The target is an IrrE N-terminal-like domain-containing protein from Propionispira.

Target sequence: MEGMITLAESEHIKIDYYSFNDPLKGIYFVEQGLPPVIGLDYSLQNDLPLLRSVLAEELGHHFTSVGNCIPRQFYNYSARQHIDKAEYKALRWAANYLITDDALLNAFQNCIDTVSELAEHFMVTPEMINLRLKLFEKPIH

Starting minibinder sequence: MEIKDLEIEPLSPDGRRYLVRFEYRGKRYETSIYFQEIFVAVAIKELDSDGNIKDYIFAILPVSYEDVNLDEVIEFALDAIDAKEQ

Computed backbone of the complex, before any changes:
């Protein structure tokens, strides 16, 4: 959490909490003349793996959304219907930010290799683990 | 609710985006309103005499666009201004 907050500050991103309706857990919002805003649902304060996963995704939108500053409807992992190209780029950024190749390989070497174990180890959602594993190019034993 | 010089500019043909200008309690505001499927995003900009942004409020009204009209969103924006100035 502290690393992502520091990153947002260096990018001049304002992080605030709001009450959203399900399934929305986060937004990345840009308005001309204002700093970018990451809005997080208040319920995330009681679910650290989900909070970390959602915040990383919103940061992913910041770094992967060139020239696109219009508010968008975001799907959270638990209500996922479609992943368009822009959403996938943000999720890929988030997965690689949260879990490096080296960290993943080290977890395997320590016999941490189920989705549930990896999610607990990296403090992210099981859905984020599933995405990270799909991005990983090494053969599965 | 004592707004003056209210100007409403639709920004999209689907009726989901508006730019609203008004004077309220002696200050000039330019407010962007985005009607989304399950929330309304409201970016309230206080302008100085040169038209530059002096201050701002970003607010979320967590209702479907089908359950709220523009006048109600403008009133929500005024409430947010009042809450900041208390």
């Amino acid at each position: 959490m502290e690393g992502m907050i520091t990153l947002a500050e260096s990018e001049h991103i304002k992080i605030d909490y709001y009450s959203f309706n399900d399934p929305l857990k986060g937004i990345y919002f840009v308005e001309q003349g204002l700093p970018p805003v990451i809005g997080l649902d208040y319920s995330l304060q009681n679910d650290l793996p989900l909070l970390r996963s959602v915040l990383a995704e919103e940061l992913g939108h910041h770094f992967t959304s060139v020239g696109n500053c219009i508010p968008r409807q975001f799907y959270n992992y638990s209500a996922r219907q479609h992943i368009d190209k822009a959403e996938y780029k943000a999720l890929r950024w988030a997965a690689n930010y949260l879990i490096t190749d080296d960290a993943l390989l080290n977890a395997f070497q320590n016999c941490i290799d189920t989705v549930s174990e990896l999610a607990e180890h990296f403090m992210v959602t099981p859905e984020m683990i599933n995405l990270r594993l799909k991005l990983f190019e090494k053969p599965i034993h | 609710m004592e707004i003056k010089d209210l100007e409403i500019e639709p920004l999209s043909p689907d009726g989901r985006r508006y730019l609203v200008r008004f004077e309220y309690r002696g200050k000039r505001y330019e407010t962007s309103i985005y009607f989304q499927e399950i929330f309304v995003a409201v970016a309230i900009k206080e302008l100085d005499s040169d038209g530059n942004i002096k201050d701002y409020i970003f607010a979320i009204l967590p209702v479907s666009y089908e359950d709220v009209n523009l006048d109600e969103v403008i009133e929500f924006a005024l409430d947010a201004i009042d809450a900041k100035e208390q």

All structures and outcomes here are computational predictions, untested by experiment.

## Candidate 1: F58L

With F58L, in the binder's fifth strand, the modelled interface deteriorates relative to the starting design. Phe58 lies against target Tyr18, Ile27, Phe29 and Val37, while leucine reaches only Phe29 and Val37. It seems too small to cover this hydrophobic patch, and a new contact between binder Phe39 and target Ile70 does not compensate.

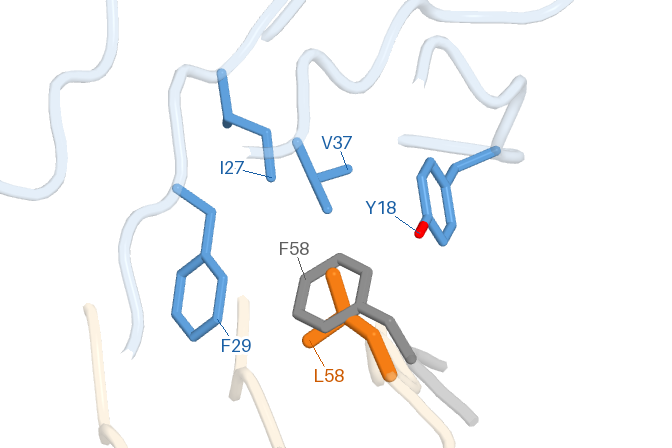
F58L beside target Tyr18, Ile27, Phe29 and Val37, with the old side chain gray, the new one orange and target residues blue. The close-ups each come from a single predicted structure, whose polar contacts are dashed; the text counts only contacts that most of the models share.

## Candidate 2: Y34L

Y34L, in the third strand, is predicted to bind far worse. Tyr34 rests against target Phe29 and hydrogen-bonds to target Glu31, but the leucine variant cannot be placed reliably. Leucine has neither ring nor hydroxyl, so hydrophobicity alone appears insufficient here.

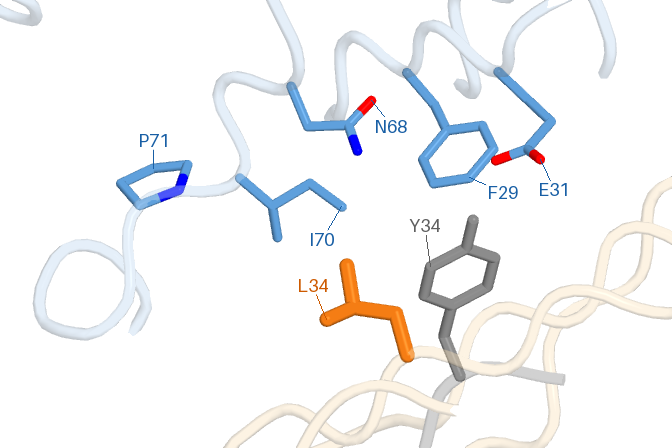
Y34L with target Phe29, Glu31 and Ile70.

## Candidate 3: E37D and V63A

The loop mutations E37D and V63A improve the modelled interface and give a new lead. Neither Glu37 nor Asp37 touches the target consistently, and Ala63, like valine, only grazes target Asn21. Binder Ile38 gains a contact with target Phe74, perhaps through a loop adjustment, but neither mutation can be credited alone.

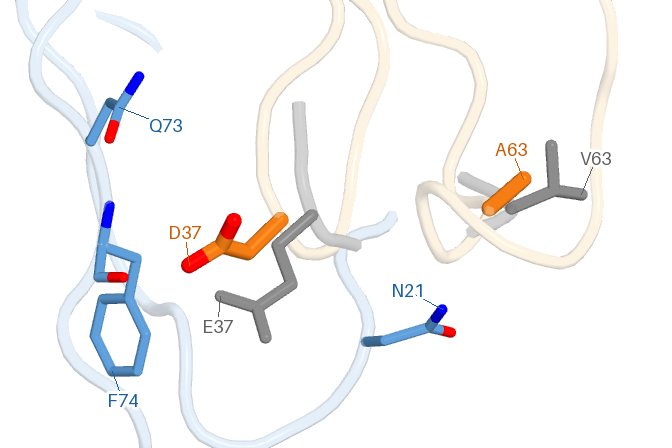
E37D and V63A with target Asn21, Gln73 and Phe74.

## Candidate 4: Y34N and A41E

Combining Y34N with A41E, in the fourth strand, makes the modelled interface deteriorate sharply. Both original residues touch target Phe29, and the variant has no dependable binding geometry. Removing a ring and putting a charge beside a hydrophobic surface could each be responsible.

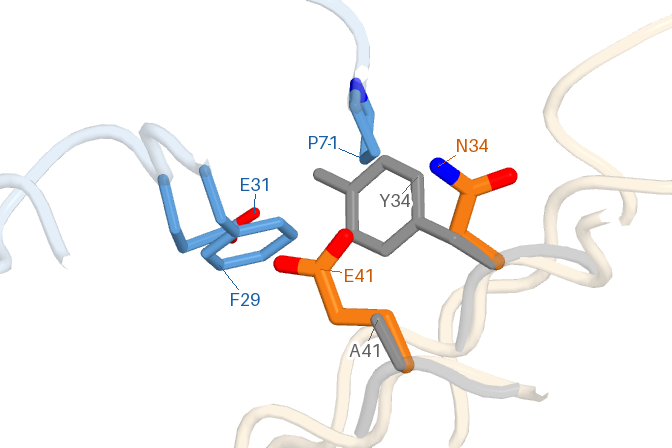
Y34N and A41E laid onto the earlier design's pose, with target Phe29, Glu31 and Pro71.

## Candidate 5: Y56T

The fifth-strand mutation Y56T is predicted to bind much worse than the current lead. Tyr56 covers target Leu34 and Pro35, whereas with threonine the binder's placement becomes uncertain. Threonine generally suits strands, but is probably too short to reach this target loop.

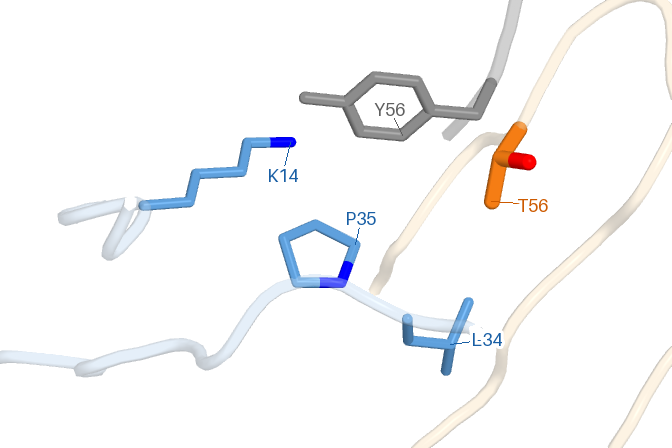
Y56T near target Lys14, Leu34 and Pro35.

## Candidate 6: Y34N and F58T

With Y34N and F58T together, the modelled interface deteriorates severely. Both original rings contact target Phe29, and no convincing complex emerges with small polar replacements. Their effects cannot be separated, though the result agrees with the earlier leucine substitutions.

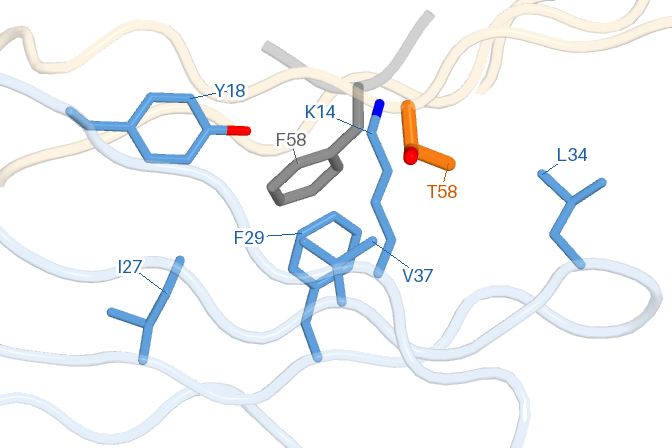
F58T among target Tyr18, Ile27, Phe29 and Val37.

## Candidate 7: I38L

I38L leaves predicted binding about the same and is not kept. In this binder loop, isoleucine contacts target Phe74, while leucine only skims the target loop from Asn21 to Leu24. The Phe74 contact therefore looks dispensable, at least with a similarly hydrophobic replacement.

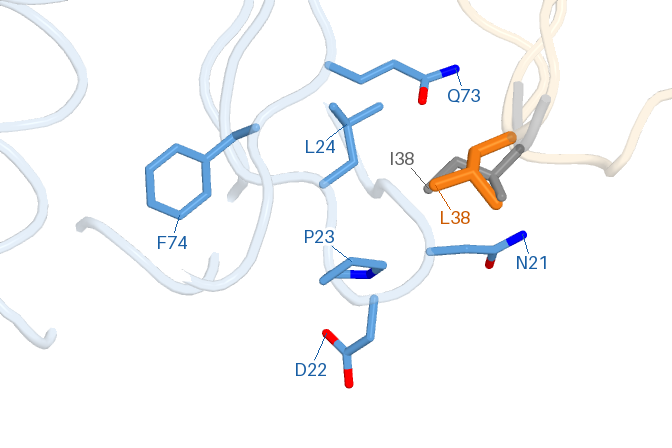
I38L with target Asn21, Asp22, Pro23, Leu24 and Phe74.

## Candidate 8: Q36W and I53Y

After the loop mutations Q36W and I53Y, the modelled interface is about as good as before, so the current lead stays. Gln36 has no stable target partner, whereas tryptophan reaches target Ile70, Pro71 and Arg72. Tyr53 retains isoleucine's contact with target Leu34 but loses Gly33.

Elsewhere, binder Tyr56 gains a hydrogen bond to the target's Pro35 backbone and binder Pro62 meets target Ser19, while binder Ala43 and Lys45 stop packing against target Glu31. The gains and losses may cancel.

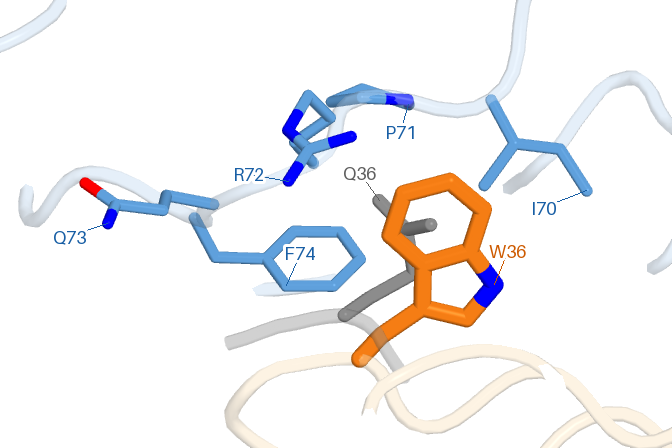
Q36W beside target Ile70, Pro71 and Arg72.

## Candidate 9: F39Y

F39Y is predicted to bind about equally well and is not carried forward. Either ring at this loop position sits against target Leu24 and Ile27, although binder Ile38 loses target Phe74. The added hydroxyl appears tolerated without offering anything useful.

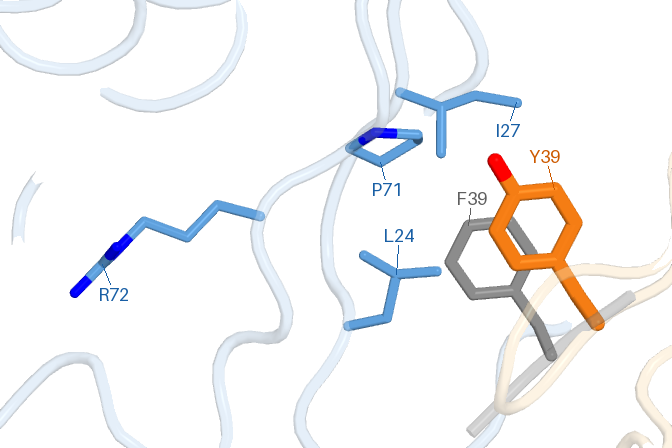
F39Y with target Leu24 and Ile27.

## Candidate 10: F39Q

With F39Q, the modelled interface deteriorates. Glutamine keeps the contact with target Leu24 but trades Ile27 for Phe20, and binder Ala43 and Lys45 lose their packing against target Glu31. Since tyrosine is tolerated, a ring probably fits this nonpolar surface better than a flexible amide.

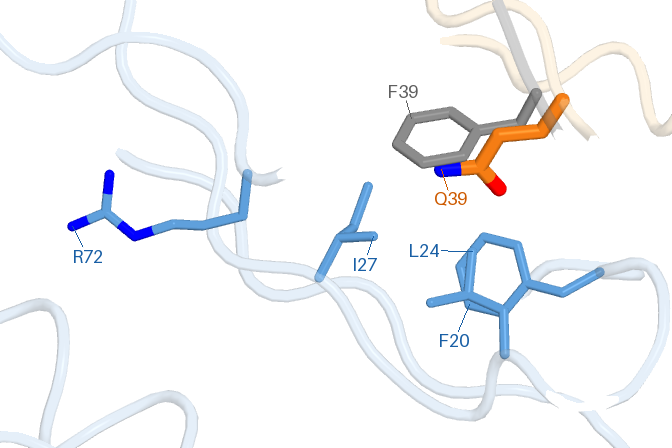
F39Q near target Phe20, Leu24 and Ile27.

## Candidate 11: I53A and A63G

A binder carrying I53A and A63G is predicted to bind far worse, and its position on the target is unresolved. In the current lead, Ile53 meets target Gly33 and Leu34, while Ala63 just brushes target Asn21. Lost hydrophobic bulk at 53, extra backbone flexibility at 63, or both could account for this.

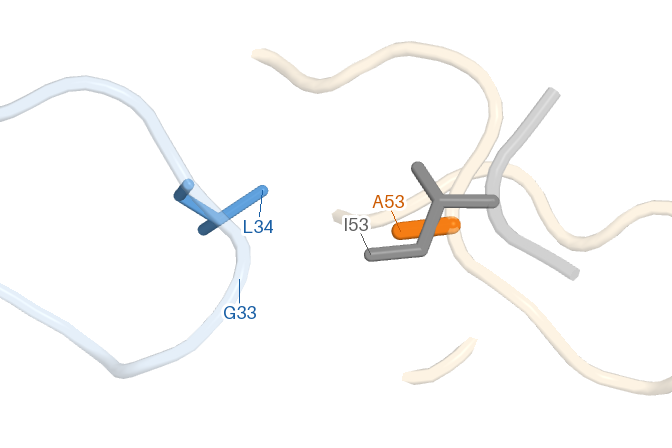
I53A beside target Gly33 and Leu34.

## Candidate 12: Q36E

Q36E improves the modelled interface and joins E37D and V63A in the current lead. The contacts do not explain why. Neither residue engages the target steadily, and packing is lost between binder Ala43 and Lys45 and target Glu31, and between binder Ile53 and target Gly33. Longer-range attraction to target Arg72 is possible, but speculative.

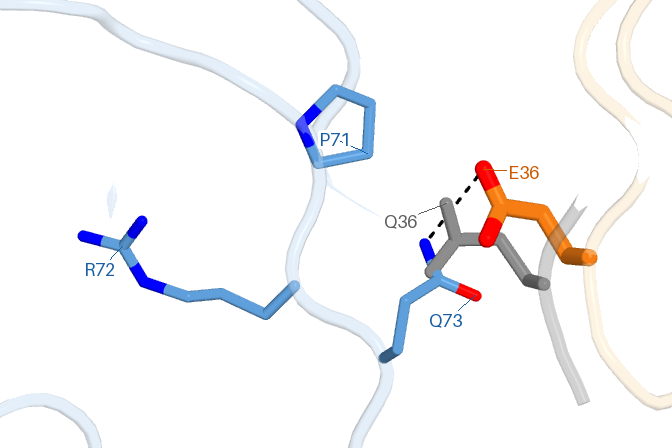
Q36E with target Pro71, Arg72 and Gln73.

## Candidate 13: E36T

E36T, at the same position, makes the modelled interface deteriorate greatly. Yet threonine adds a contact with target Ile70, binder Ala41 and Ala43 gain target Phe29 and Glu31 respectively, and binder Ile38 swaps target Asn21 for Leu24. These changes offer no clear cause. Losing the negative charge or placing a β-branched residue in the loop might matter.

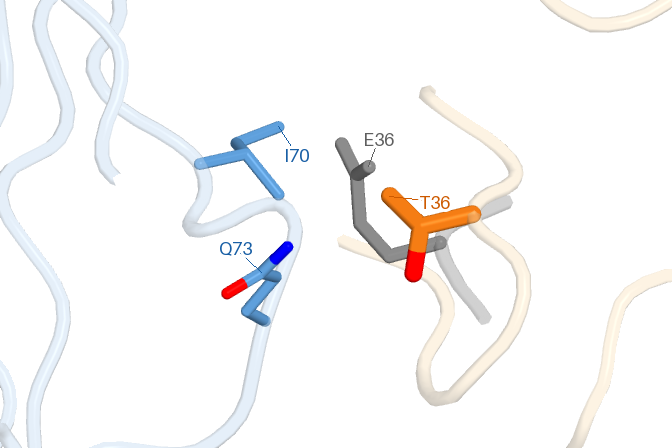
E36T near target Ile70 and Gln73.

## Candidate 14: I38D

I38D is predicted to bind worse. In the current lead, Ile38 leans against target Asn21 and Tyr75, while aspartate retains only a faint touch on Asn21. Given the neutral result with leucine, this position seems to prefer hydrophobic bulk even though its partners vary.

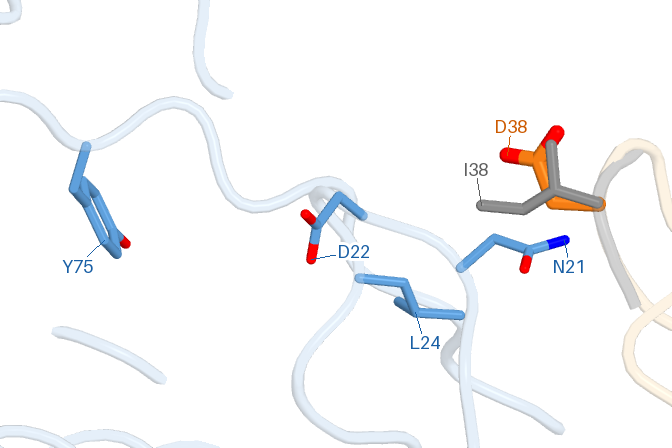
I38D with target Asn21, Asp22, Leu24 and Tyr75.

## Candidate 15: Y56W

With Y56W, the modelled interface improves, and the mutation is kept. Tryptophan preserves tyrosine's contacts with target Leu34 and Pro35 and extends to Lys14 and Val37 on the target's strands. Binder Pro62 also gains target Phe20. Together with the threonine result, this suggests that a broad aromatic face suits position 56.

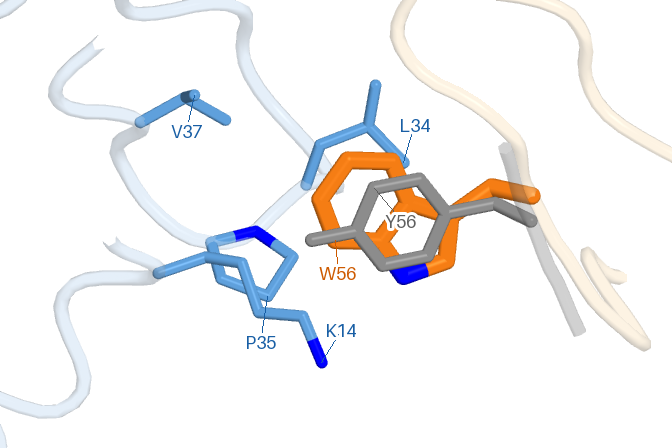
Y56W among target Lys14, Leu34, Pro35 and Val37.

## Candidate 16: K45M

K45M, in the fourth strand, is predicted to bind worse than the current lead. Methionine preserves lysine's contact with target Leu34 but cannot form its salt bridge to target Glu31. That loss likely outweighs the contact regained between binder Ile53 and target Gly33.

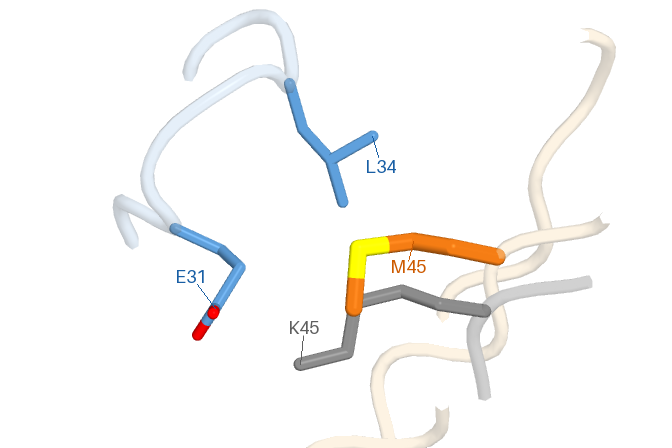
K45M beside target Glu31 and Leu34.

## What the predictions favor

The best design overall carries Q36E, E37D, Y56W and V63A. It has a confidently modelled interface and is predicted to bind far better than the start.

Final sequence: MEIKDLEIEPLSPDGRRYLVRFEYRGKRYETSIYFEDIFVAVAIKELDSDGNIKDWIFAILPASYEDVNLDEVIEFALDAIDAKEQ

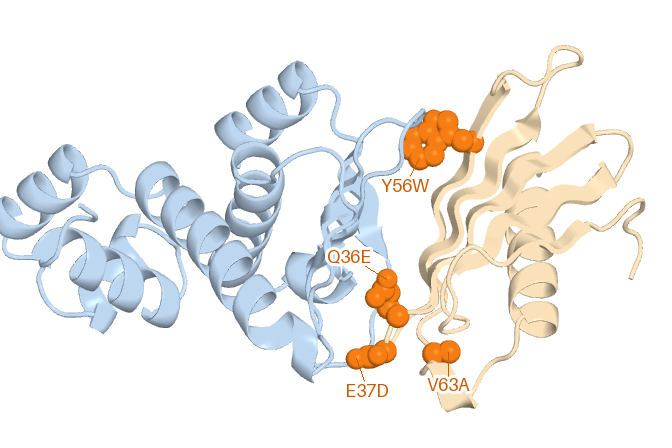
The final complex, with the target pale blue, the binder pale orange and side chains that differ from the start as orange spheres.

The predictions favor aromatic side chains over the target's hydrophobic strands and adjoining loops. Binder Phe58 spans target Tyr18, Ile27, Phe29 and Val37, and binder Trp56 covers target Lys14, Leu34, Pro35 and Val37. Either phenylalanine or tyrosine at binder position 39 suits target Leu24 and Ile27.

Target Glu31 calls for polar partners: hydrogen bonds from binder Ser32 and Tyr34, and a salt bridge from Lys45. Binder Phe58 and Pro62 add backbone hydrogen bonds to target Tyr18 and Asn21 respectively. In the binder's loops, the models prefer glutamate at 36, a hydrophobic residue at 38 and possibly bulk at 53. Asp37 and Ala63 are supported only as a pair.

For predicted binding, avoid replacing the binder's rings at 34, 39, 56 or 58 with smaller nonaromatic side chains, removing the charge at 45, or introducing aspartate at 38 or threonine at 36.